# Designing a nanobody against thiazole synthase

The target is bacterial thiazole synthase.

Target sequence: MSETETHSVTVNGEHRRVAAGTTVAGLVGELGLDPARVAVERNLEIVPRSTLAQVLVEDGDDYEVVHFVGGG

Starting nanobody, numbered sequentially along the chain: EVQLVESGGGLVQPGGSLRLSCAASGFSNSYGIMGWFRQAPGQEREFVAWIFLRSGTAYYSDSAKGRFTISRDNAKNTVYLQMNSLKPEDTGVYFCAKPDDYFYVDEDYYSWGQGTQVTVSS

Structure prediction before any mutation:
Amino acid sequence: MSETETHSVTVNGEHRRVAAGTTVAGLVGELGLDPARVAVERNLEIVPRSTLAQVLVEDGDDYEVVHFVGGG
Amino acid sequence: EVQLVESGGGLVQPGGSLRLSCAASGFSNSYGIMGWFRQAPGQEREFVAWIFLRSGTAYYSDSAKGRFTISRDNAKNTVYLQMNSLKPEDTGVYFCAKPDDYFYVDEDYYSWGQGTQVTVSS
């Protein structure tokens, strides 16, 4: 527990901690959202859906996540 | 309470241009998306464009790509739709929309404006 490193991030304006090594897809999953149905911006730049599982969350990141119903 | 007021509609000839505006109030941060939908008489309301308010990143319907541009001016709390190369099939009422909860983009949870009429006719 005390050895687990975490990152402090902002998601849609709210602070959140995630474990070090978490991918952006992992963060989306922790929010209860389907990574195949979201648009994600990290630090004001789009994270292409195909890369969500490869991009690591970094300390201080600012995320905006939108879940589209249907085909958005 | 979010309030949205559209303007800029009118009558134009095919091939013409219009710029729609959506003045927004009643929210305190720039997180989220805003967008435009349109509805012709007797038809279902259809998506036209979304924009992320902070980044300005835009998404378009197939019918809007290449002809329409969505933009925003955060200082004025206003979103625009520039419509070029207008066709008769673009005729309809154009509504500005803001999802109340941008985690879940379901039209039951949108704030909507009153709409502005666009008529493309010779």

All structures here, and all verdicts on whether a change strengthens, weakens or maintains binding, are computed rather than measured.

## Step 1: R54F and Y59R

Problem: The starting design is the first reference. What do R54F and Y59R, both in its CDR2 loop, do?

Solution: They are predicted to impair binding severely. Binder R54 forms salt bridges with target D62 and E64, whereas Y59 only grazes the target. The variant cannot be placed reliably, plausibly because phenylalanine offers those acids no positive partner.

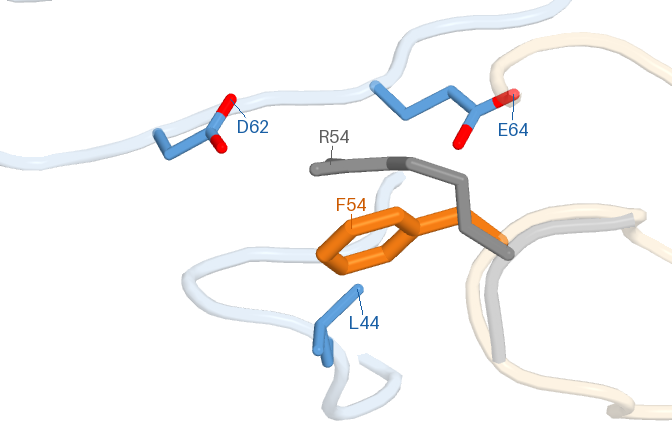
R54F, overlaid on the reference pose near target L44, D62 and E64, with the old side chain gray, the new one orange and target residues blue. These views use one predicted model apiece and draw its polar contacts as dashes; a bond that most other predictions lack is treated as absent in the text.

## Step 2: F52N and S55F

Problem: How does CDR2 respond to F52N and S55F?

Solution: Computed binding goes down sharply, and no convincing complex emerges. In the reference, F52 lies against target A39, E41, E64 and V66, while S55 hydrogen-bonds to target E41. Losing either the broad ring or the small hydroxyl could be responsible.

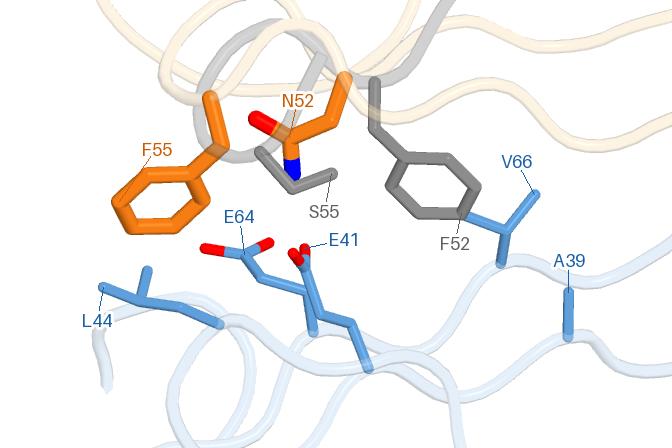
F52N and S55F with target A39, E41, L44, E64 and V66.

## Step 3: Y31R and F103L

Problem: What follows from Y31R in CDR1 and F103L in CDR3?

Solution: The pair is expected to help and becomes the reference. Binder R31 replaces tyrosine's hydrogen bond to target D62 with salt bridges to D62 and E64, a likely better match for this acidic patch. Binder position 103 keeps target L33 and gains L31, but loses N12 and a backbone bond to H67. Neither substitution can be credited alone.

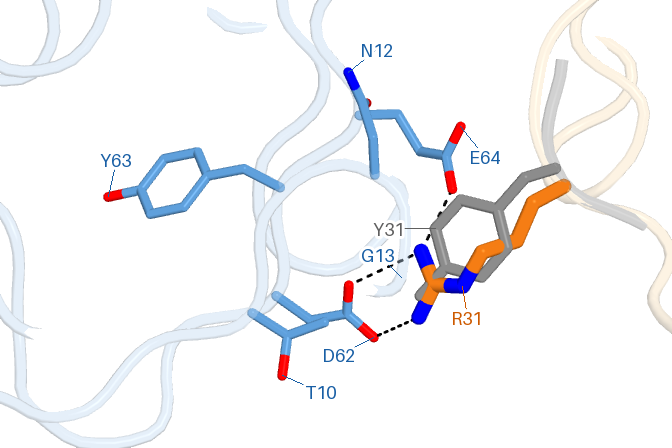
Y31R beside target N12, G13, D62 and E64.

## Step 4: L103P and Y110K

Problem: Do L103P and Y110K in CDR3 make a difference?

Solution: They are predicted to be tolerated, with no clear gain, so the reference stays. Proline retains target L33 but not L31, and lysine gives up tyrosine's contact with target V69. New packing between binder W50 and target V66 may offset these losses.

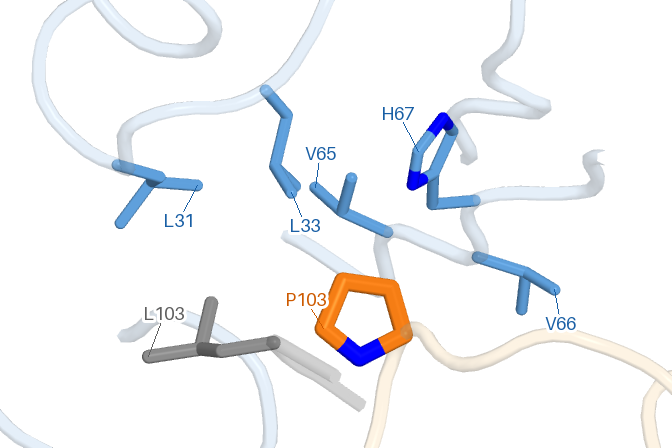
L103P near target L31, L33 and H67.

## Step 5: R31L and G32K

Problem: What happens when CDR1 takes R31L and G32K?

Solution: The substitutions are predicted to be highly damaging, leaving no dependable pose. Leucine cannot reproduce arginine's salt bridges to target D62 and E64. Binder G32 hydrogen-bonds to target E64 through its backbone, a close approach that lysine's long side chain might disturb.

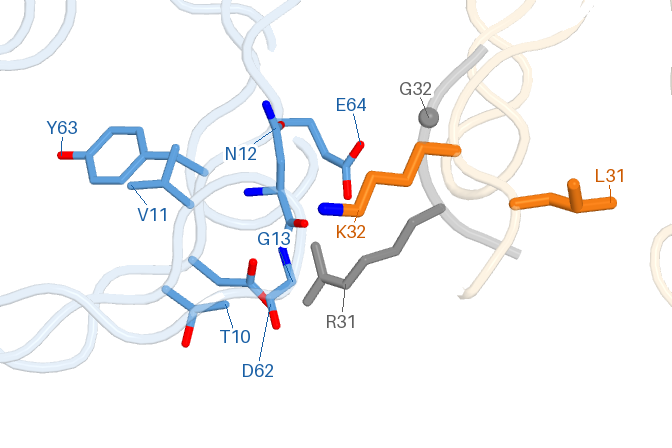
R31L and G32K, overlaid on the reference pose near target N12, D62 and E64.

## Step 6: Y102L and E107L

Problem: Y102L and E107L put two leucines into CDR3. What is the effect?

Solution: Computed binding goes up, and both join the reference. Binder L102 keeps tyrosine's contact with target N12, adding packing against V66 and a backbone-to-backbone hydrogen bond with H67. L107 touches target V69, as glutamate did. A closer fit along the target strand or a more hydrophobic partner for V69 could explain the gain.

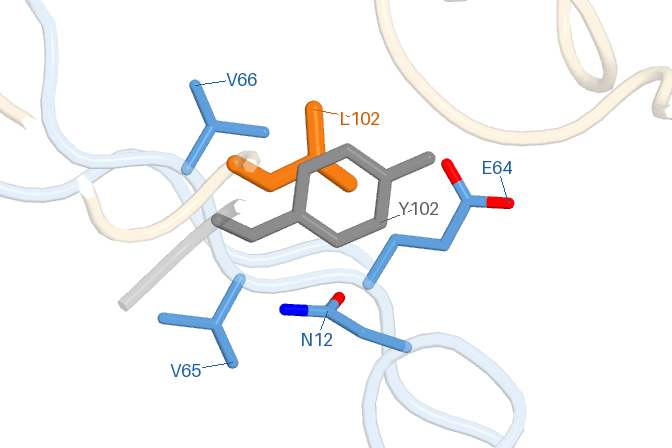
Y102L beside target N12, V65 and V66.

## Step 7: R31Y and R54I

Problem: How does the design fare with R31Y in CDR1 and R54I in CDR2?

Solution: This is predicted to destabilize the complex greatly, and its geometry becomes uncertain. Both binder arginines pair with target D62 and E64. The starting design managed with Y31 while it had R54, so removing both charges probably leaves the acids poorly compensated.

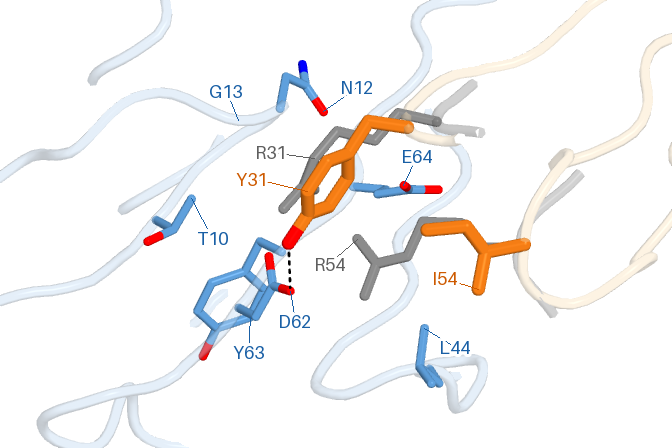
R31Y and R54I with target G13, L44, D62 and E64.

## Step 8: F52Y and Y59V

Problem: Where do F52Y and Y59V in CDR2 lead?

Solution: They are expected to hurt and are set aside. Binder Y52 holds target E41 and V66 but loses A39 and E64, suggesting that the added hydroxyl fits awkwardly. The shorter V59 hardly reaches target F68, against which tyrosine rested.

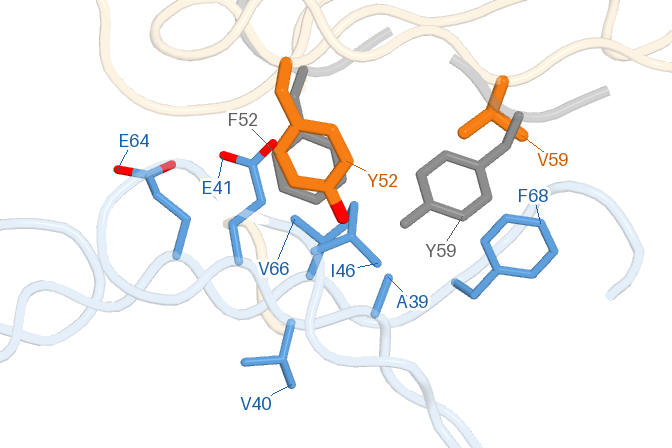
F52Y and Y59V among target A39, E41, E64, V66 and F68.

## Step 9: D106S and Y110I

Problem: What comes of D106S and Y110I in CDR3?

Solution: They are predicted to improve binding, giving a new reference. Their own contacts do not explain why: S106 merely brushes target V69 and G70, and I110 has no lasting contact.

The benefit may be indirect. Binder V105 gains a backbone bond with target H67 and packing against F68, and binder L103 reaches target V65. However, binder F47 and L102 lose target G70 and V66, respectively.

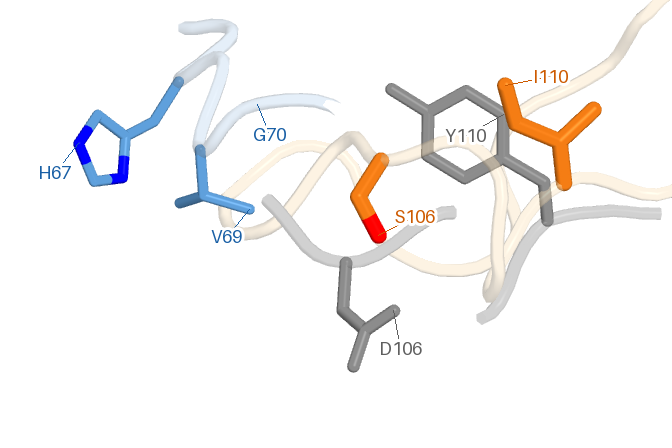
D106S and Y110I near target H67, V69 and G70.

## Step 10: I33W and T57V

Problem: What if I33W in CDR1 accompanies T57V in CDR2?

Solution: Computed binding falls steeply, and the nanobody shifts. Binder W33 keeps target V66 but loses F68. Valine resembles threonine without the hydroxyl, and V57 touches target I46 instead of hydrogen-bonding to E41. Extra bulk, the missing bond or both may be responsible.

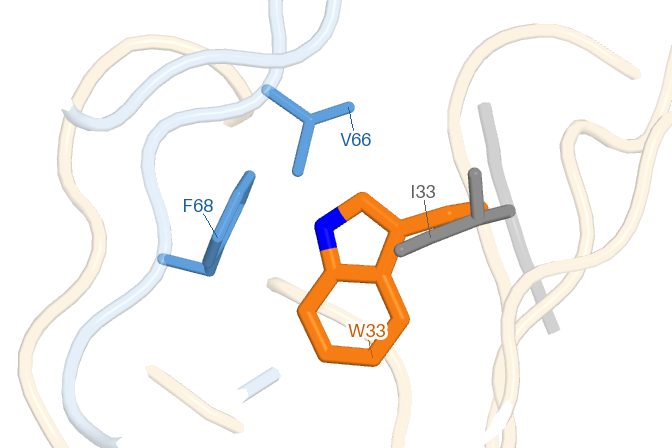
I33W beside target V66 and F68.

## Step 11: S55N and L103W

Problem: How do S55N in CDR2 and L103W in CDR3 affect the complex?

Solution: They are predicted to destabilize it substantially. Tryptophan gains target V11, N12 and L31 while losing V65. Binder N55 bonds to the backbone of target L44, but neither it nor binder T57 now hydrogen-bonds to target E41. The new contacts apparently cannot make up for that loss, though tryptophan may also fit poorly.

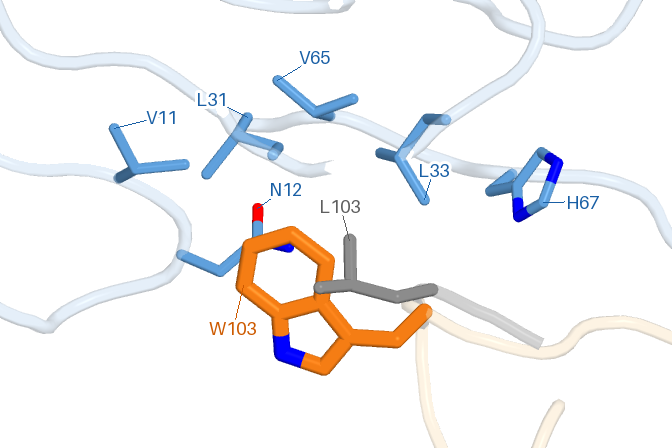
L103W among target V11, N12, L31, L33 and V65.

## Step 12: R54I and L103F

Problem: What results from R54I in CDR2 with L103F in CDR3?

Solution: The pair is predicted to impair binding. Binder F103 preserves leucine's contacts and adds target L31. The likelier cause is I54, which forfeits the salt bridges to target D62 and E64 and only skims L44.

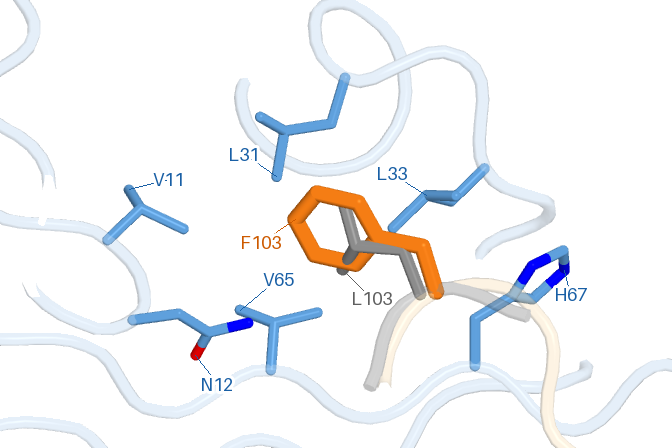
L103F with target L31, L33, V65 and H67.

## Step 13: S55H and L107W

Problem: S55H in CDR2 and L107W in CDR3 each introduce an aromatic side chain. What happens?

Solution: They are expected to hurt considerably. Binder H55 rests against target E41 and I46, and the hydrogen bonds to E41 from binder positions 55 and 57 disappear. As in step 11, enlarging serine seems to disrupt both. W107 also loses leucine's contact with target G71.

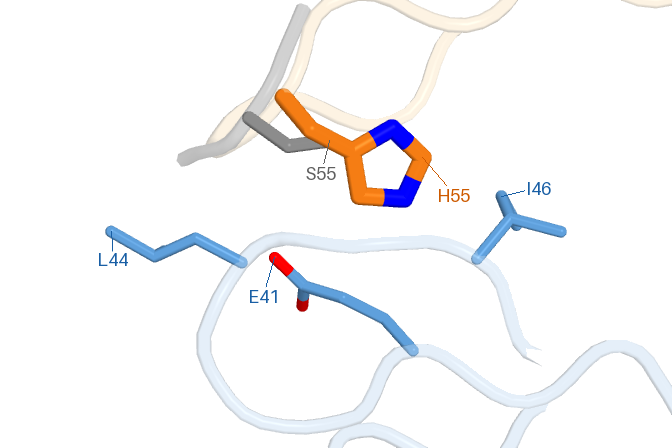
S55H near target E41, L44 and I46.

## Step 14: F52L and V105D

Problem: How do F52L in CDR2 and V105D in CDR3 compare with the reference?

Solution: Computed binding is far lower. Binder L52 covers less than the ring did, losing target A39 and E64. D105 loses valine's backbone bonds with target H67 and V69 and its packing against F68. A charged side chain probably suits this hydrophobic stretch poorly.

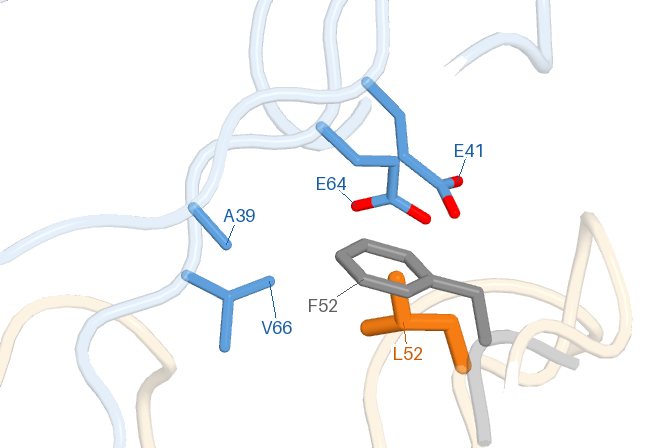
F52L with target A39, E41, E64 and V66.

## Step 15: I33F and V105L

Problem: What do I33F in CDR1 and V105L in CDR3 do together?

Solution: They are predicted to be very damaging, and no trustworthy pose is found. In the reference, binder I33 and V105 both lean on target F68. Both replacements remain hydrophobic, which suggests that size or branching matters at one or both positions.

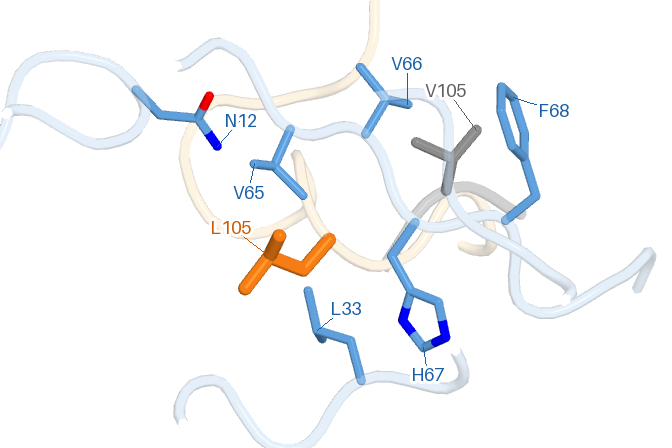
V105L, overlaid on the reference pose near target V66, H67 and F68.

## Step 16: R31F and V105P

Problem: What is the outcome of R31F in CDR1 plus V105P in CDR3?

Solution: Computed binding drops heavily. Binder F31 still touches target N12 and G13 but forms no salt bridges. Proline has no backbone NH to donate, and position 105 loses its bonds with target H67 and V69. Binder L103 also loses its bond to H67, so the disturbance seems to spread along the loop.

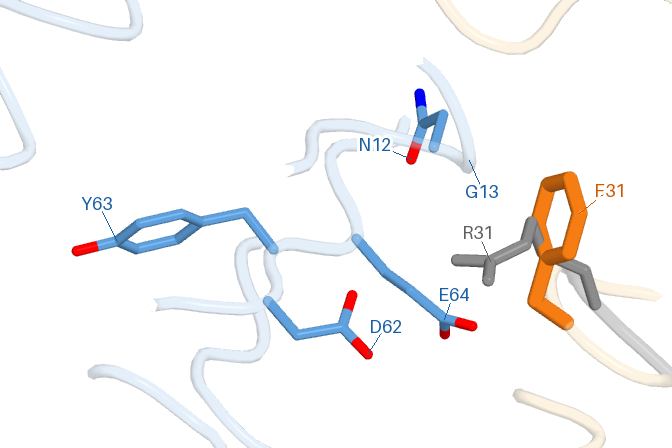
R31F beside target N12, G13, D62 and E64.

## Step 17: V105D and D108E

Problem: How does CDR3 respond to V105D with D108E?

Solution: The pair is predicted to impair binding strongly. Binder D105 finds a salt bridge with target R37, but again loses the backbone bonds and the packing against target F68. Binder position 108 has little target contact to lose, making V105D the likelier cause.

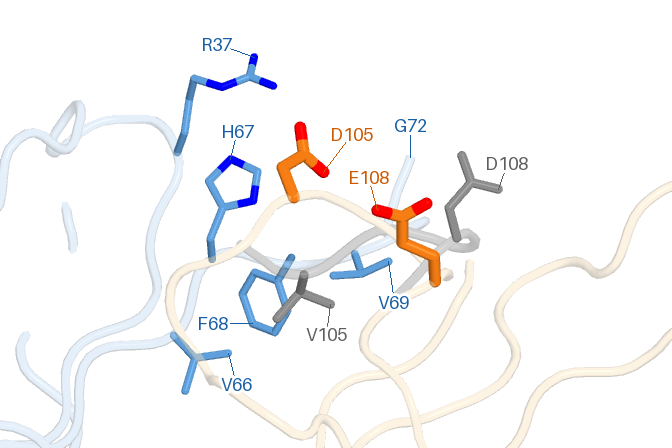
V105D and D108E with target R37, H67, F68, V69 and G72.

## The resulting design

The best design is the reference from step 9, carrying Y31R, Y102L, F103L, D106S, E107L and Y110I. It is predicted to bind far better than the starting nanobody, with a confidently modelled interface.

Final sequence: EVQLVESGGGLVQPGGSLRLSCAASGFSNSRGIMGWFRQAPGQEREFVAWIFLRSGTAYYSDSAKGRFTISRDNAKNTVYLQMNSLKPEDTGVYFCAKPDDLLYVSLDYISWGQGTQVTVSS

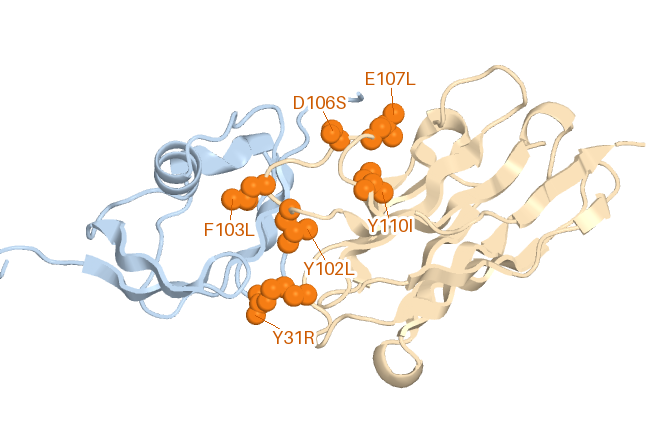
The final complex, with the target pale blue, the binder pale orange and side chains that differ from the start as orange spheres.

## What this target wants from a binder

Because the substitutions came in pairs, preferences at single positions are inferences.

At the target's acidic residues, the predictions favor arginines at binder positions 31 and 54 to pair with target D62 and E64, and the small hydroxyl residues S55 and T57 to hydrogen-bond with target E41. For packing, they favor binder F52 against target A39 and V66, and binder I33 against target V66 and F68.

In CDR3, they favor leucines at 102, 103 and 107 and valine at 105. Binder residues 102, 103 and 105 combine hydrophobic packing with backbone bonds to target H67, and V105 also bonds to target V69.

The predictions argue against removing the binder's two arginines, enlarging positions 32, 33 or 55, replacing F52, dropping the hydroxyl at 57, or putting aspartate, proline or leucine at 105.